# A nanobody against the pilus assembly protein PilZ

The target is the type IV pilus assembly protein PilZ from Gammaproteobacteria; the sequence used may be a single domain of it. PilZ-type proteins are known for their role in building type IV pili, the filaments many bacteria use to move and attach.

Target sequence: MSTSNDKRIHPRLIHRAPVLVVIPDSGKTERLQMQDFSSGGVFINCLNDTLPQIGDEIQIQTLEIEDAPVLDVKVVRVIPQKGFAVEFM

The starting design was a nanobody of 123 residues, numbered here sequentially along the chain.

Starting design: QVQLQESGGGLVQAGGSLRLSCTASGRTSRVRVMGWFRQAPGKDREFVAAINLPFGITDNAGSVKGRFTISRDNAKNTVYLQMNSLKPEDTAVYYCAASKYFVGYDPDGYDYWGQGTQVTVSS

This is the structural model for those sequences.
């Protein structure tokens, strides 16, 4: 019986790197920090009073590498005082 | 669902170079990571390099850092492993692997595997 997928889903991969987050409604761009990769997404640290809402479609771009692609993502979890998780569309 | 086909292996003298290719076919839209592992006779399969497909971020095992480079051509659903400054200890069967999840160096985290391609580095 294969349980490797279940074990793999549980471990998070630490990935602390700067990320540009673009909010479509306001056009506002924020420089935030990725914290980790999870089973299907990325957790982004954000201590702002106003966080995006679950279901919001936003754009992100890692600042780790030159010419990184701008990615369309959806907010799937929000943790007040910590940040939010996104998954790719 | 996802099939992986490696190519580019062969015999090369120490100090030489090879480029391996791995083409993914099937339901590739949810593949998040592609990478390379290798296995020498009598040894465990070991991580070589991986690329995070959405971001383009790469990671290499310490033993090959500076000598091997993973890259991709998304239009062809292909990743490459450029192997330079080859040493006899690089001799192994090289396997392409893929996952629909973000994974690191653990082979148990990869769902799809190619057949492998032999790389032999002679002195």
């Amino acid at each position: 019986m294969s349980t490797s997928n279940d074990k793999r889903i549980h471990p998070r991969l630490i990935h602390r790197a700067p990320v540009l987050v673009v909010i479509p409604d306001s056009g506002k761009t924020e420089r935030l920090q990725m914290q980790d990769f999870s089973s299907g997404g990325v957790f982004i640290n954000c201590l702002n009073d106003t966080l995006p809402q679950i279901g919001d479609e936003i754009q992100i771009q890692t600042l780790e590498i030159e010419d990184a692609p701008v990615l369309d993502v959806k907010v799937v979890r929000v943790i007040p005082q910590k940040g939010f998780a996104v998954e790719f569309m | 669902q996802v099939q992986l086909q490696e190519s580019g292996g062969g015999l090369v003298q120490a100090g030489g170079s090879l480029r391996l290719s791995c083409t993914a076919s099937g339901r590739t839209s949810r593949v998040r990571v592609m990478g390379w592992f290798r296995q020498a006779p009598g040894k465990d399969r070991e991580f070589v390099a991986a690329i995070n497909l959405p971001f383009g971020i790469t990671d290499n095992a310490g033993s090959v850092k500076g000598r091997f480079t993973i890259s991709r051509d998304n239009a062809k659903n292909t990743v490459y492993l450029q192997m330079n400054s080859l040493k006899p200890e690089d001799t192994a069967v090289y396997y392409c692997a893929a996952s629909k999840y973000f994974v690191g160096y653990d082979p148990d985290g990869y769902d799809y595997w190619g057949q492998g391609t032999q790389v032999t580095v002679s002195s």

The starting design leaned on two loops. In CDR2, F55 sat among the target's M34, F37, I60, T62, L71 and F88, a largely greasy patch built from strands. P54 lay against target F88, and I57 against target H15 and E64. In CDR3, F102 covered target F37, G40, G41 and F88, Y101 met target S39, and D111 formed a salt bridge with target R8.

All the structures below are models, and whether a mutation helped, hurt or left binding unchanged was also decided by computation, not by experiment. Whether any of these designs binds in reality is unknown.

## N52->F, F55->W and Y105->W

This variant placed a large aromatic residue at two CDR2 positions and one CDR3 position. It came out ahead of the starting design in the prediction, so all three mutations were carried forward.

N52 had only grazed target F37, while F52 lay against target F37, L71 and F88. W55 kept most of the patch F55 had covered, reached target Q61, and added a side-chain hydrogen bond to the backbone of target P69. Y105 had no steady partner; W105 met target K7, I9 and P11. The binder also settled differently, and R32 gained a hydrogen bond to the backbone of target M89. More aromatic surface on a greasy patch probably helped, but the three mutations cannot be credited separately.

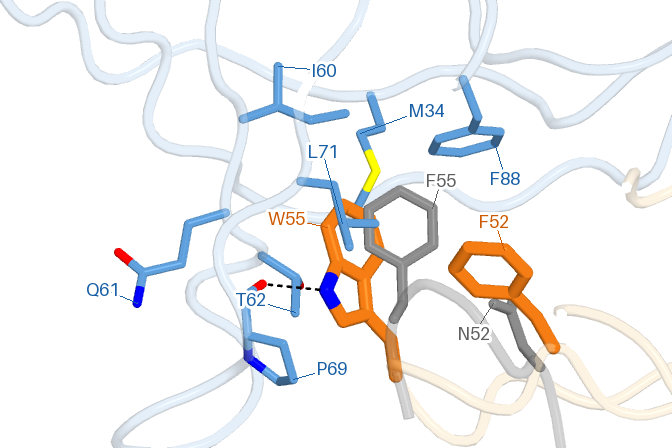
Binder mutations N52->F and F55->W near target M34, I60, Q61, T62, P69, L71 and F88, with old side chains in gray, new ones in orange and target residues in blue. Throughout, dashed lines are the polar contacts of just the one model drawn; the text follows the consensus of the predictions, so the two can differ.

## G104->F

Here a CDR3 glycine became phenylalanine. The variant scored above the best design so far, and F104 was kept.

The new side chain did little at the interface itself: G104 had brushed target P11, and F104 only brushed target L13. The clearer changes were in its neighbors. F102 now reached target F88 and W105 reached target L13, while Y101 let go of target G40. The benefit may therefore be indirect, with a bulky residue in place of glycine favoring a different arrangement of the loop.

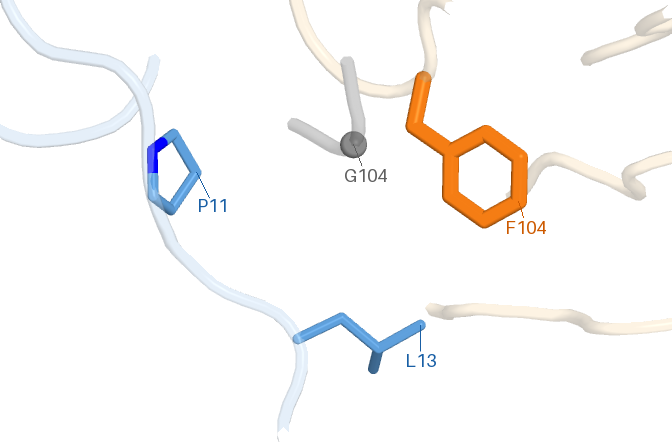
Binder mutation G104->F beside target P11 and L13.

## V33->T

This mutation swapped a CDR1 valine for threonine, similar in size but more polar. It is predicted to be deleterious, and V33 stayed.

Neither residue had a steady contact with the target, so the interface does not explain the loss. An effect within the nanobody itself is possible, but the contacts cannot show it.

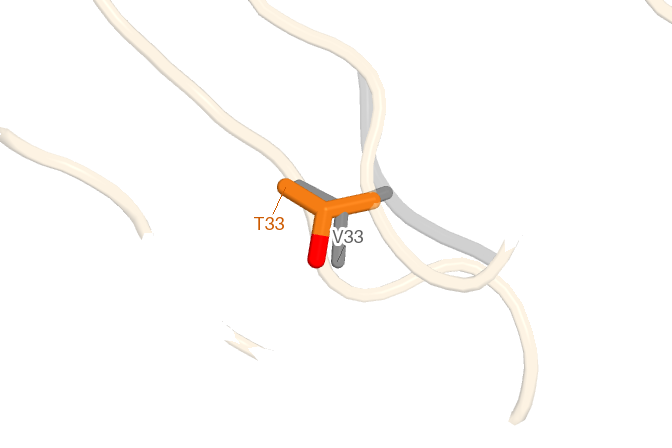
Binder mutation V33->T, with no target residue close enough to be drawn.

## W55->L, F102->N and W105->Y

This variant changed three aromatic positions at once. It is expected to reduce affinity, and the best design so far was unchanged.

W55 had covered target M34, F37, I60, Q61, T62, L71 and F88 and bonded to the backbone of target P69. L55 kept only target T62 and F88, added V42, and could not make that hydrogen bond. N102 held on to target F37 but lost F88, and Y105 met target H10 and P11 but no longer R12 or L13. The binder shifted as well. Lost aromatic surface is a likely cause, though the share of each mutation is unknown.

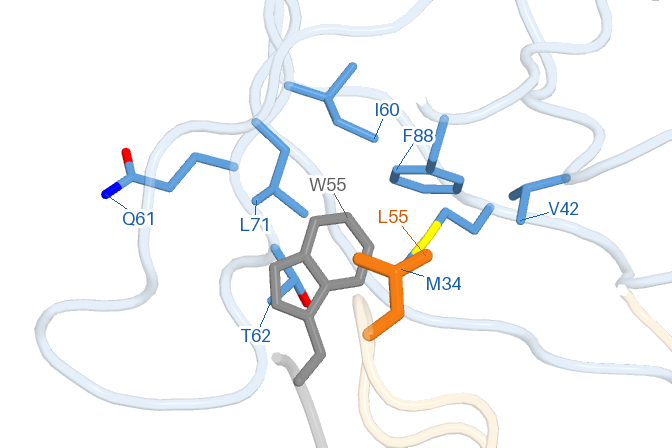
Binder mutation W55->L near target M34, V42, I60, Q61, T62, L71 and F88.

## F52->H

A single mutation replaced the CDR2 phenylalanine with histidine. The variant fell far behind in the prediction, and F52 was retained.

F52 had rested against target L71 and F88. With histidine there, the model no longer gave a trustworthy placement of the binder, so no new contacts can be described. Histidine is aromatic too, but more polar, which probably suits these two hydrophobic neighbors less well.

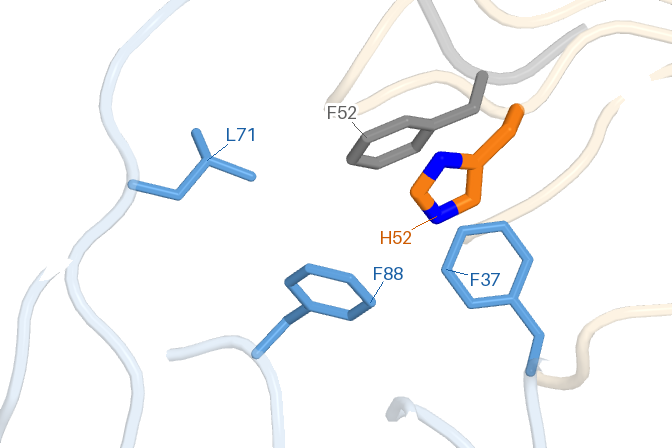
Binder mutation F52->H near target F37, L71 and F88.

## F52->V, D59->N and D108->S

This variant shortened one hydrophobic side chain and removed two negative charges. It scored far below the best design so far, and none of the three was adopted.

F52 had been set against target L71 and F88, and D59 against target L13; D108 had no steady contact. The variant's binding mode could not be predicted with confidence. Valine is hydrophobic but much smaller than phenylalanine, so lost surface at 52 may have contributed. The mutations at 59 and 108 could have done so too.

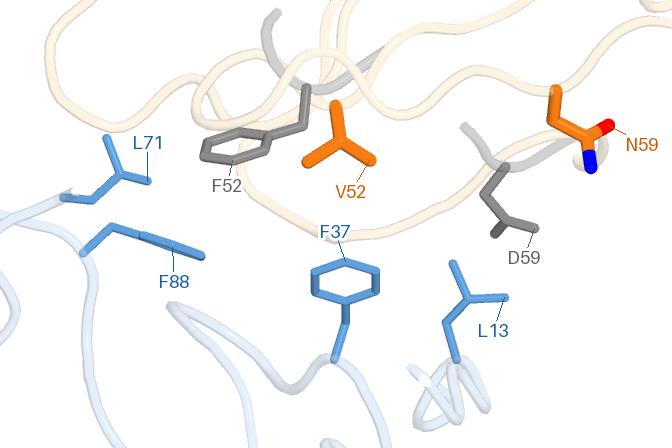
Binder mutations F52->V and D59->N near target L13, F37, L71 and F88.

## F52->Y, F102->Y and W105->F

Every residue in this variant stayed aromatic: two phenylalanines gained a hydroxyl, and a tryptophan became the smaller phenylalanine. It is nonetheless predicted to be strongly deleterious, and all three original residues remained.

Before the change, F52 touched target L71 and F88, F102 touched target F37, S38 and F88, and W105 touched target P11, R12 and L13. No reliable arrangement emerged for the variant. Aromatic character alone was evidently not enough in this combination, but the result does not say which position mattered most.

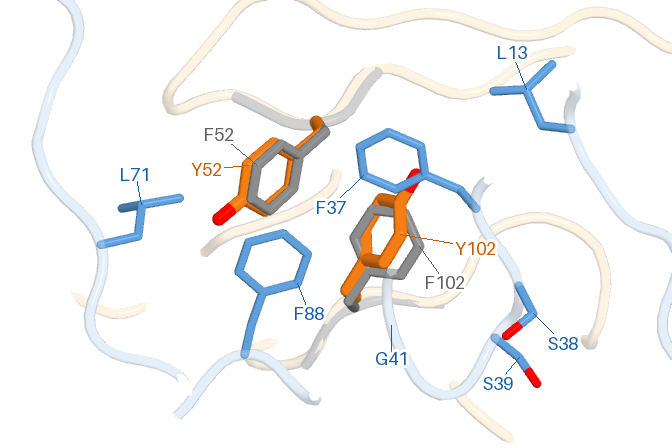
Binder mutations F52->Y and F102->Y, laid onto the earlier design's pose, near target L13, F37, S38, S39, G41, L71 and F88.

## F52->T, T58->Y and D108->F

This variant put a small polar residue at 52 and aromatic ones at 58 and 108. A large drop in affinity is expected, and the best design so far stood.

F52 had the real contacts here, with target L71 and F88. T58 only skimmed target L13, and D108 had no steady partner. The model again left the binder's position uncertain. Losing the phenylalanine's hydrophobic bulk is a plausible reason, but the two added aromatics may also have interfered.

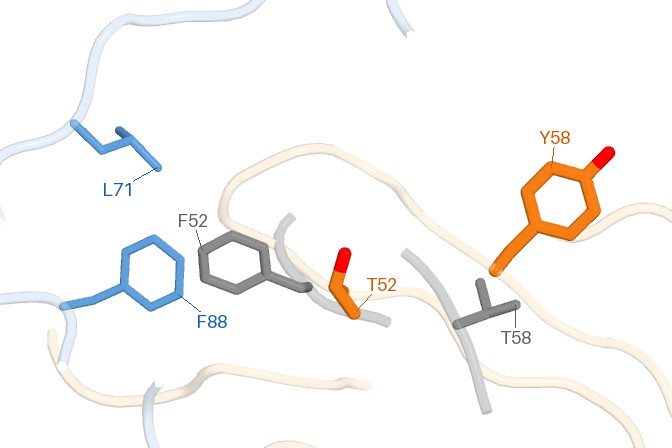
Binder mutations F52->T and T58->Y near target L71 and F88.

## F102->Y

This mutation tested tyrosine at 102 alone. The variant came out behind in the prediction, and F102 was kept.

F102 had contacted target F37, S38 and F88. Y102 stayed on target F37 and picked up L13, but lost S38 and F88. The added hydroxyl probably made the residue less suited to its greasy surroundings. The loss was smaller than when tyrosine at 102 was combined with F52->Y and W105->F, which suggests that those two, alone or together, did further harm.

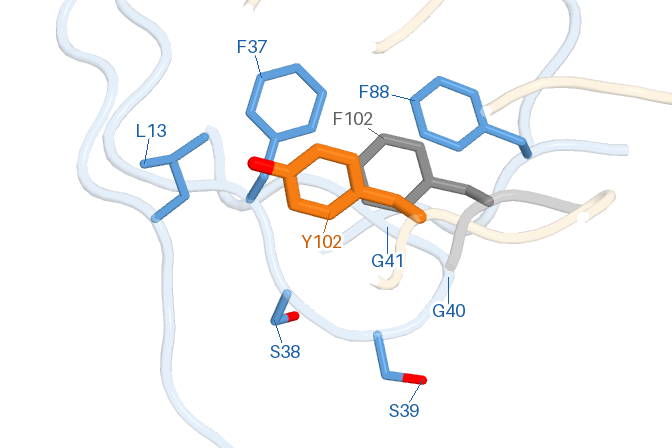
Binder mutation F102->Y near target L13, F37, S38, S39, G40, G41 and F88.

## W55->V

Here the central CDR2 tryptophan was cut back to valine, with nothing else changed. The variant scored far below the best design so far, and W55 stayed in place.

W55 had the broadest set of contacts in the binder, from target M34 and F37 across to L71 and F88, plus its hydrogen bond to the backbone of target P69. Valine is hydrophobic but far smaller, and its side chain cannot form a hydrogen bond. Both losses fit the result, although the variant's own pose was too uncertain to read.

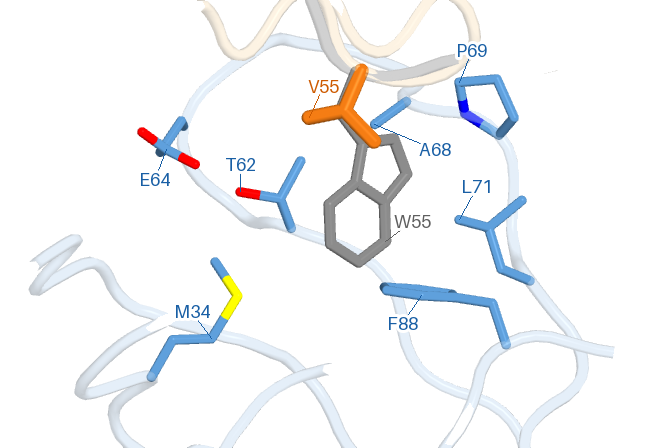
Binder mutation W55->V, laid onto the earlier design's pose, near target M34, T62, E64, A68, P69, L71 and F88.

## I57->T

This mutation made a CDR2 isoleucine smaller and more polar. It is expected to reduce affinity, and I57 was retained.

I57 had met target H15 and F37; T57 kept F37 but lost H15. Either the smaller size or the added polarity could explain this, and this variant alone cannot separate them.

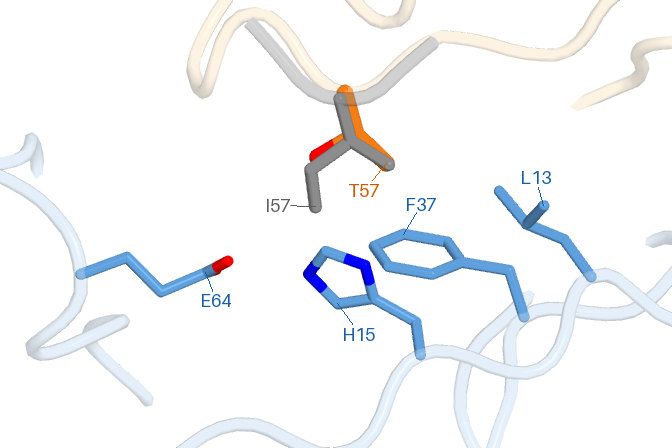
Binder mutation I57->T near target L13, H15, F37 and E64.

## I57->V

Valine at the same position is also smaller than isoleucine, but stays hydrophobic. This variant is predicted to be beneficial, and V57 was carried forward.

V57 kept both contacts, target H15 and F37. Valine and threonine are close in size, so threonine's polarity is the likelier reason for its poorer result. Why valine should surpass isoleucine is not clear from the contacts, which were the same.

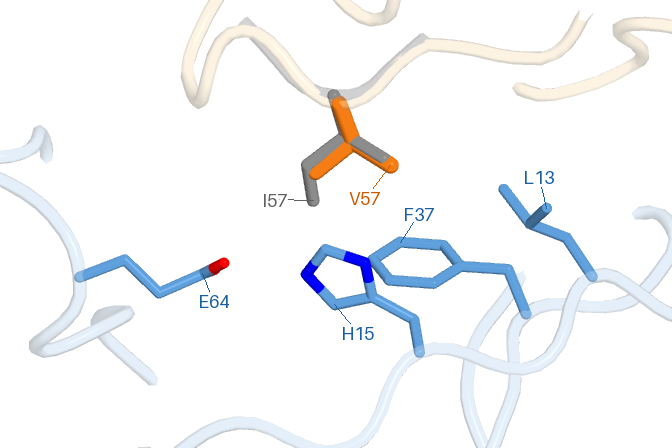
Binder mutation I57->V near target L13, H15, F37 and E64.

## R30->D, G56->L and D106->E

This variant reversed a charge in CDR1, added a hydrophobic side chain in CDR2, and lengthened an acidic one in CDR3. It is expected to enhance affinity, and all three mutations joined the best design so far.

None of the new residues had a steady contact with the target, and E106 even lost the light touch D106 had made on target S4. The one gain was nearby, where P54 now met target P69. That is a thin explanation, and the three effects cannot be told apart.

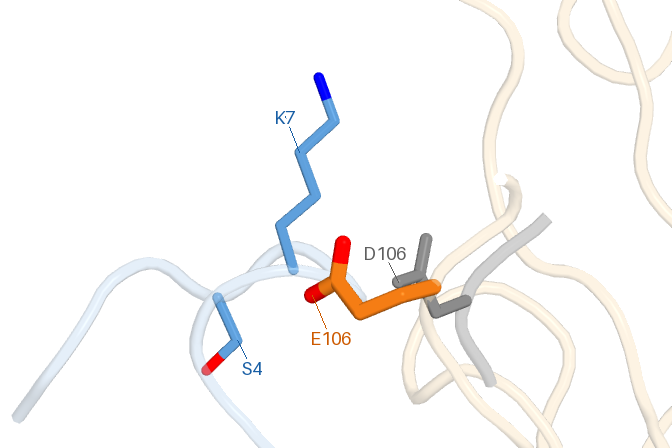
Binder mutation D106->E near target S4 and K7.

## V57->Y, T58->L and W105->Q

This variant enlarged two CDR2 side chains and replaced a CDR3 tryptophan with polar glutamine. It fell far behind in the prediction, and all three were rejected.

V57 had sat against target H15 and F37, T58 had barely reached L13, and W105 had spanned target H10, P11, R12, L13 and S38. The modelled complex lost its definition. Glutamine gives up the tryptophan's aromatic surface, and tyrosine may be too bulky at 57, but the blame cannot be divided.

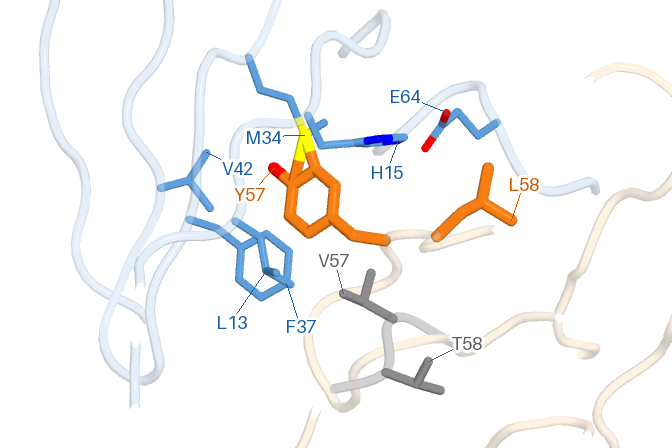
Binder mutations V57->Y and T58->L near target L13, H15, M34, F37, V42 and E64.

## W55->I, D59->E and F102->M

Two aromatic residues became aliphatic here, and an aspartate became the longer glutamate. The variant is predicted to be strongly deleterious, so W55, D59 and F102 stayed.

W55 had its wide contacts and the bond to target P69, D59 lay against target L13, and F102 against target F37, G40 and F88. No dependable pose was obtained. Isoleucine and methionine are hydrophobic but not aromatic, so lost ring surface is a reasonable suspect, with D59->E a possible contributor.

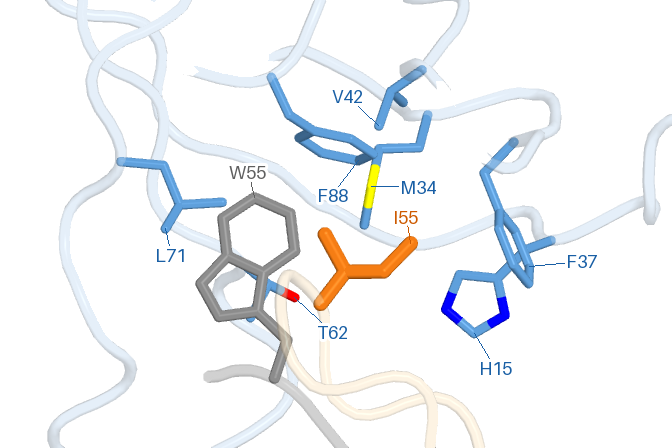
Binder mutation W55->I near target H15, M34, F37, V42, T62, L71 and F88.

## P54->I, W55->L and W105->Y

This variant changed two neighboring CDR2 residues and one in CDR3. It scored far below the best design so far, which was left as it was.

P54 had rested on target P69 and L71, beside W55 with its broad contacts and W105 with its hold on target H10 through L13 and S38. The prediction could not place the variant securely. Leucine's smaller surface and missing hydrogen bond at 55 probably hurt, but P54->I and W105->Y were not tested alone.

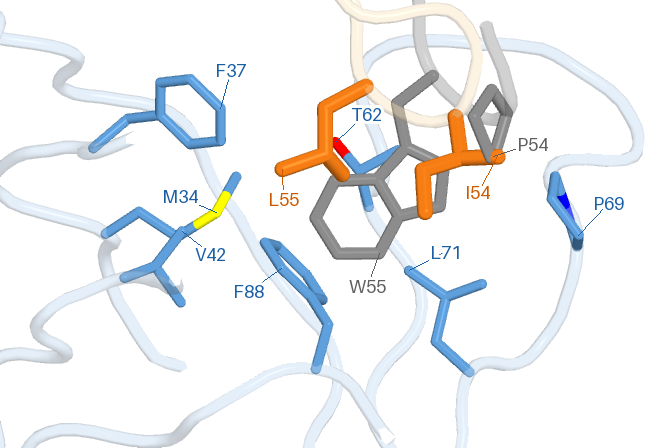
Binder mutations P54->I and W55->L near target M34, F37, V42, T62, P69, L71 and F88.

## The best design overall

The best design carried F52, W55, V57, F104 and W105, together with D30, L56 and E106. It is predicted to bind far better than the starting design, with a confidently modelled interface.

Best design: QVQLQESGGGLVQAGGSLRLSCTASGRTSDVRVMGWFRQAPGKDREFVAAIFLPWLVTDNAGSVKGRFTISRDNAKNTVYLQMNSLKPEDTAVYYCAASKYFVFWEPDGYDYWGQGTQVTVSS

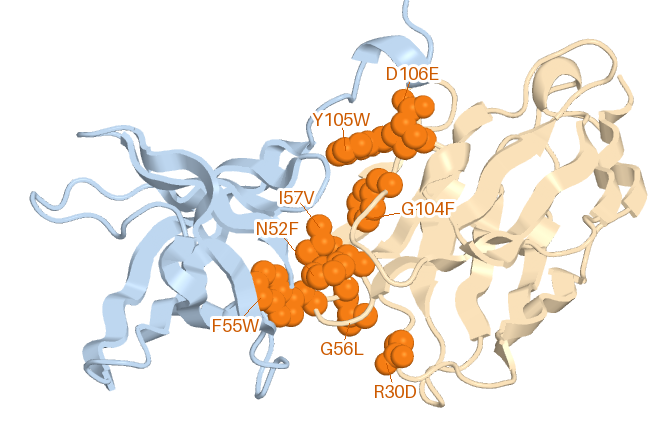
The whole complex, with the target in pale blue, the binder in pale orange and the side chains that differ from the start as orange spheres.

## What this target wants from a binder

The predictions favor a broad aromatic and hydrophobic surface from CDR2, laid over the target's M34, F37, I60, T62, L71 and F88. Position 55 is central. Tryptophan fits there, covering the patch and bonding to the backbone of target P69; valine alone was far worse, and leucine and isoleucine failed in combinations. Position 52 favors phenylalanine against target L71 and F88. Histidine alone was far worse, and valine, tyrosine and threonine all appeared in variants that did badly.

Position 57 favors a small hydrophobic residue near target H15 and F37: valine over isoleucine, and isoleucine over threonine. Tyrosine there was tried only in a poor combination. P54, against target P69 and L71, and D59, against target L13, are best left alone, though their replacements were never isolated.

In CDR3, position 102 favors phenylalanine, since even tyrosine was predicted to be worse. Tryptophan at 105 spans target H10 to L13, and every variant that replaced it lost ground, always alongside other mutations. Phenylalanine at 104 helped with little contact of its own. The gain from D30, L56 and E106 together, and the loss from V33->T, are reminders that contacts do not explain everything. What to avoid, above all, is trimming or adding polarity to the aromatic residues at 52, 55 and 102.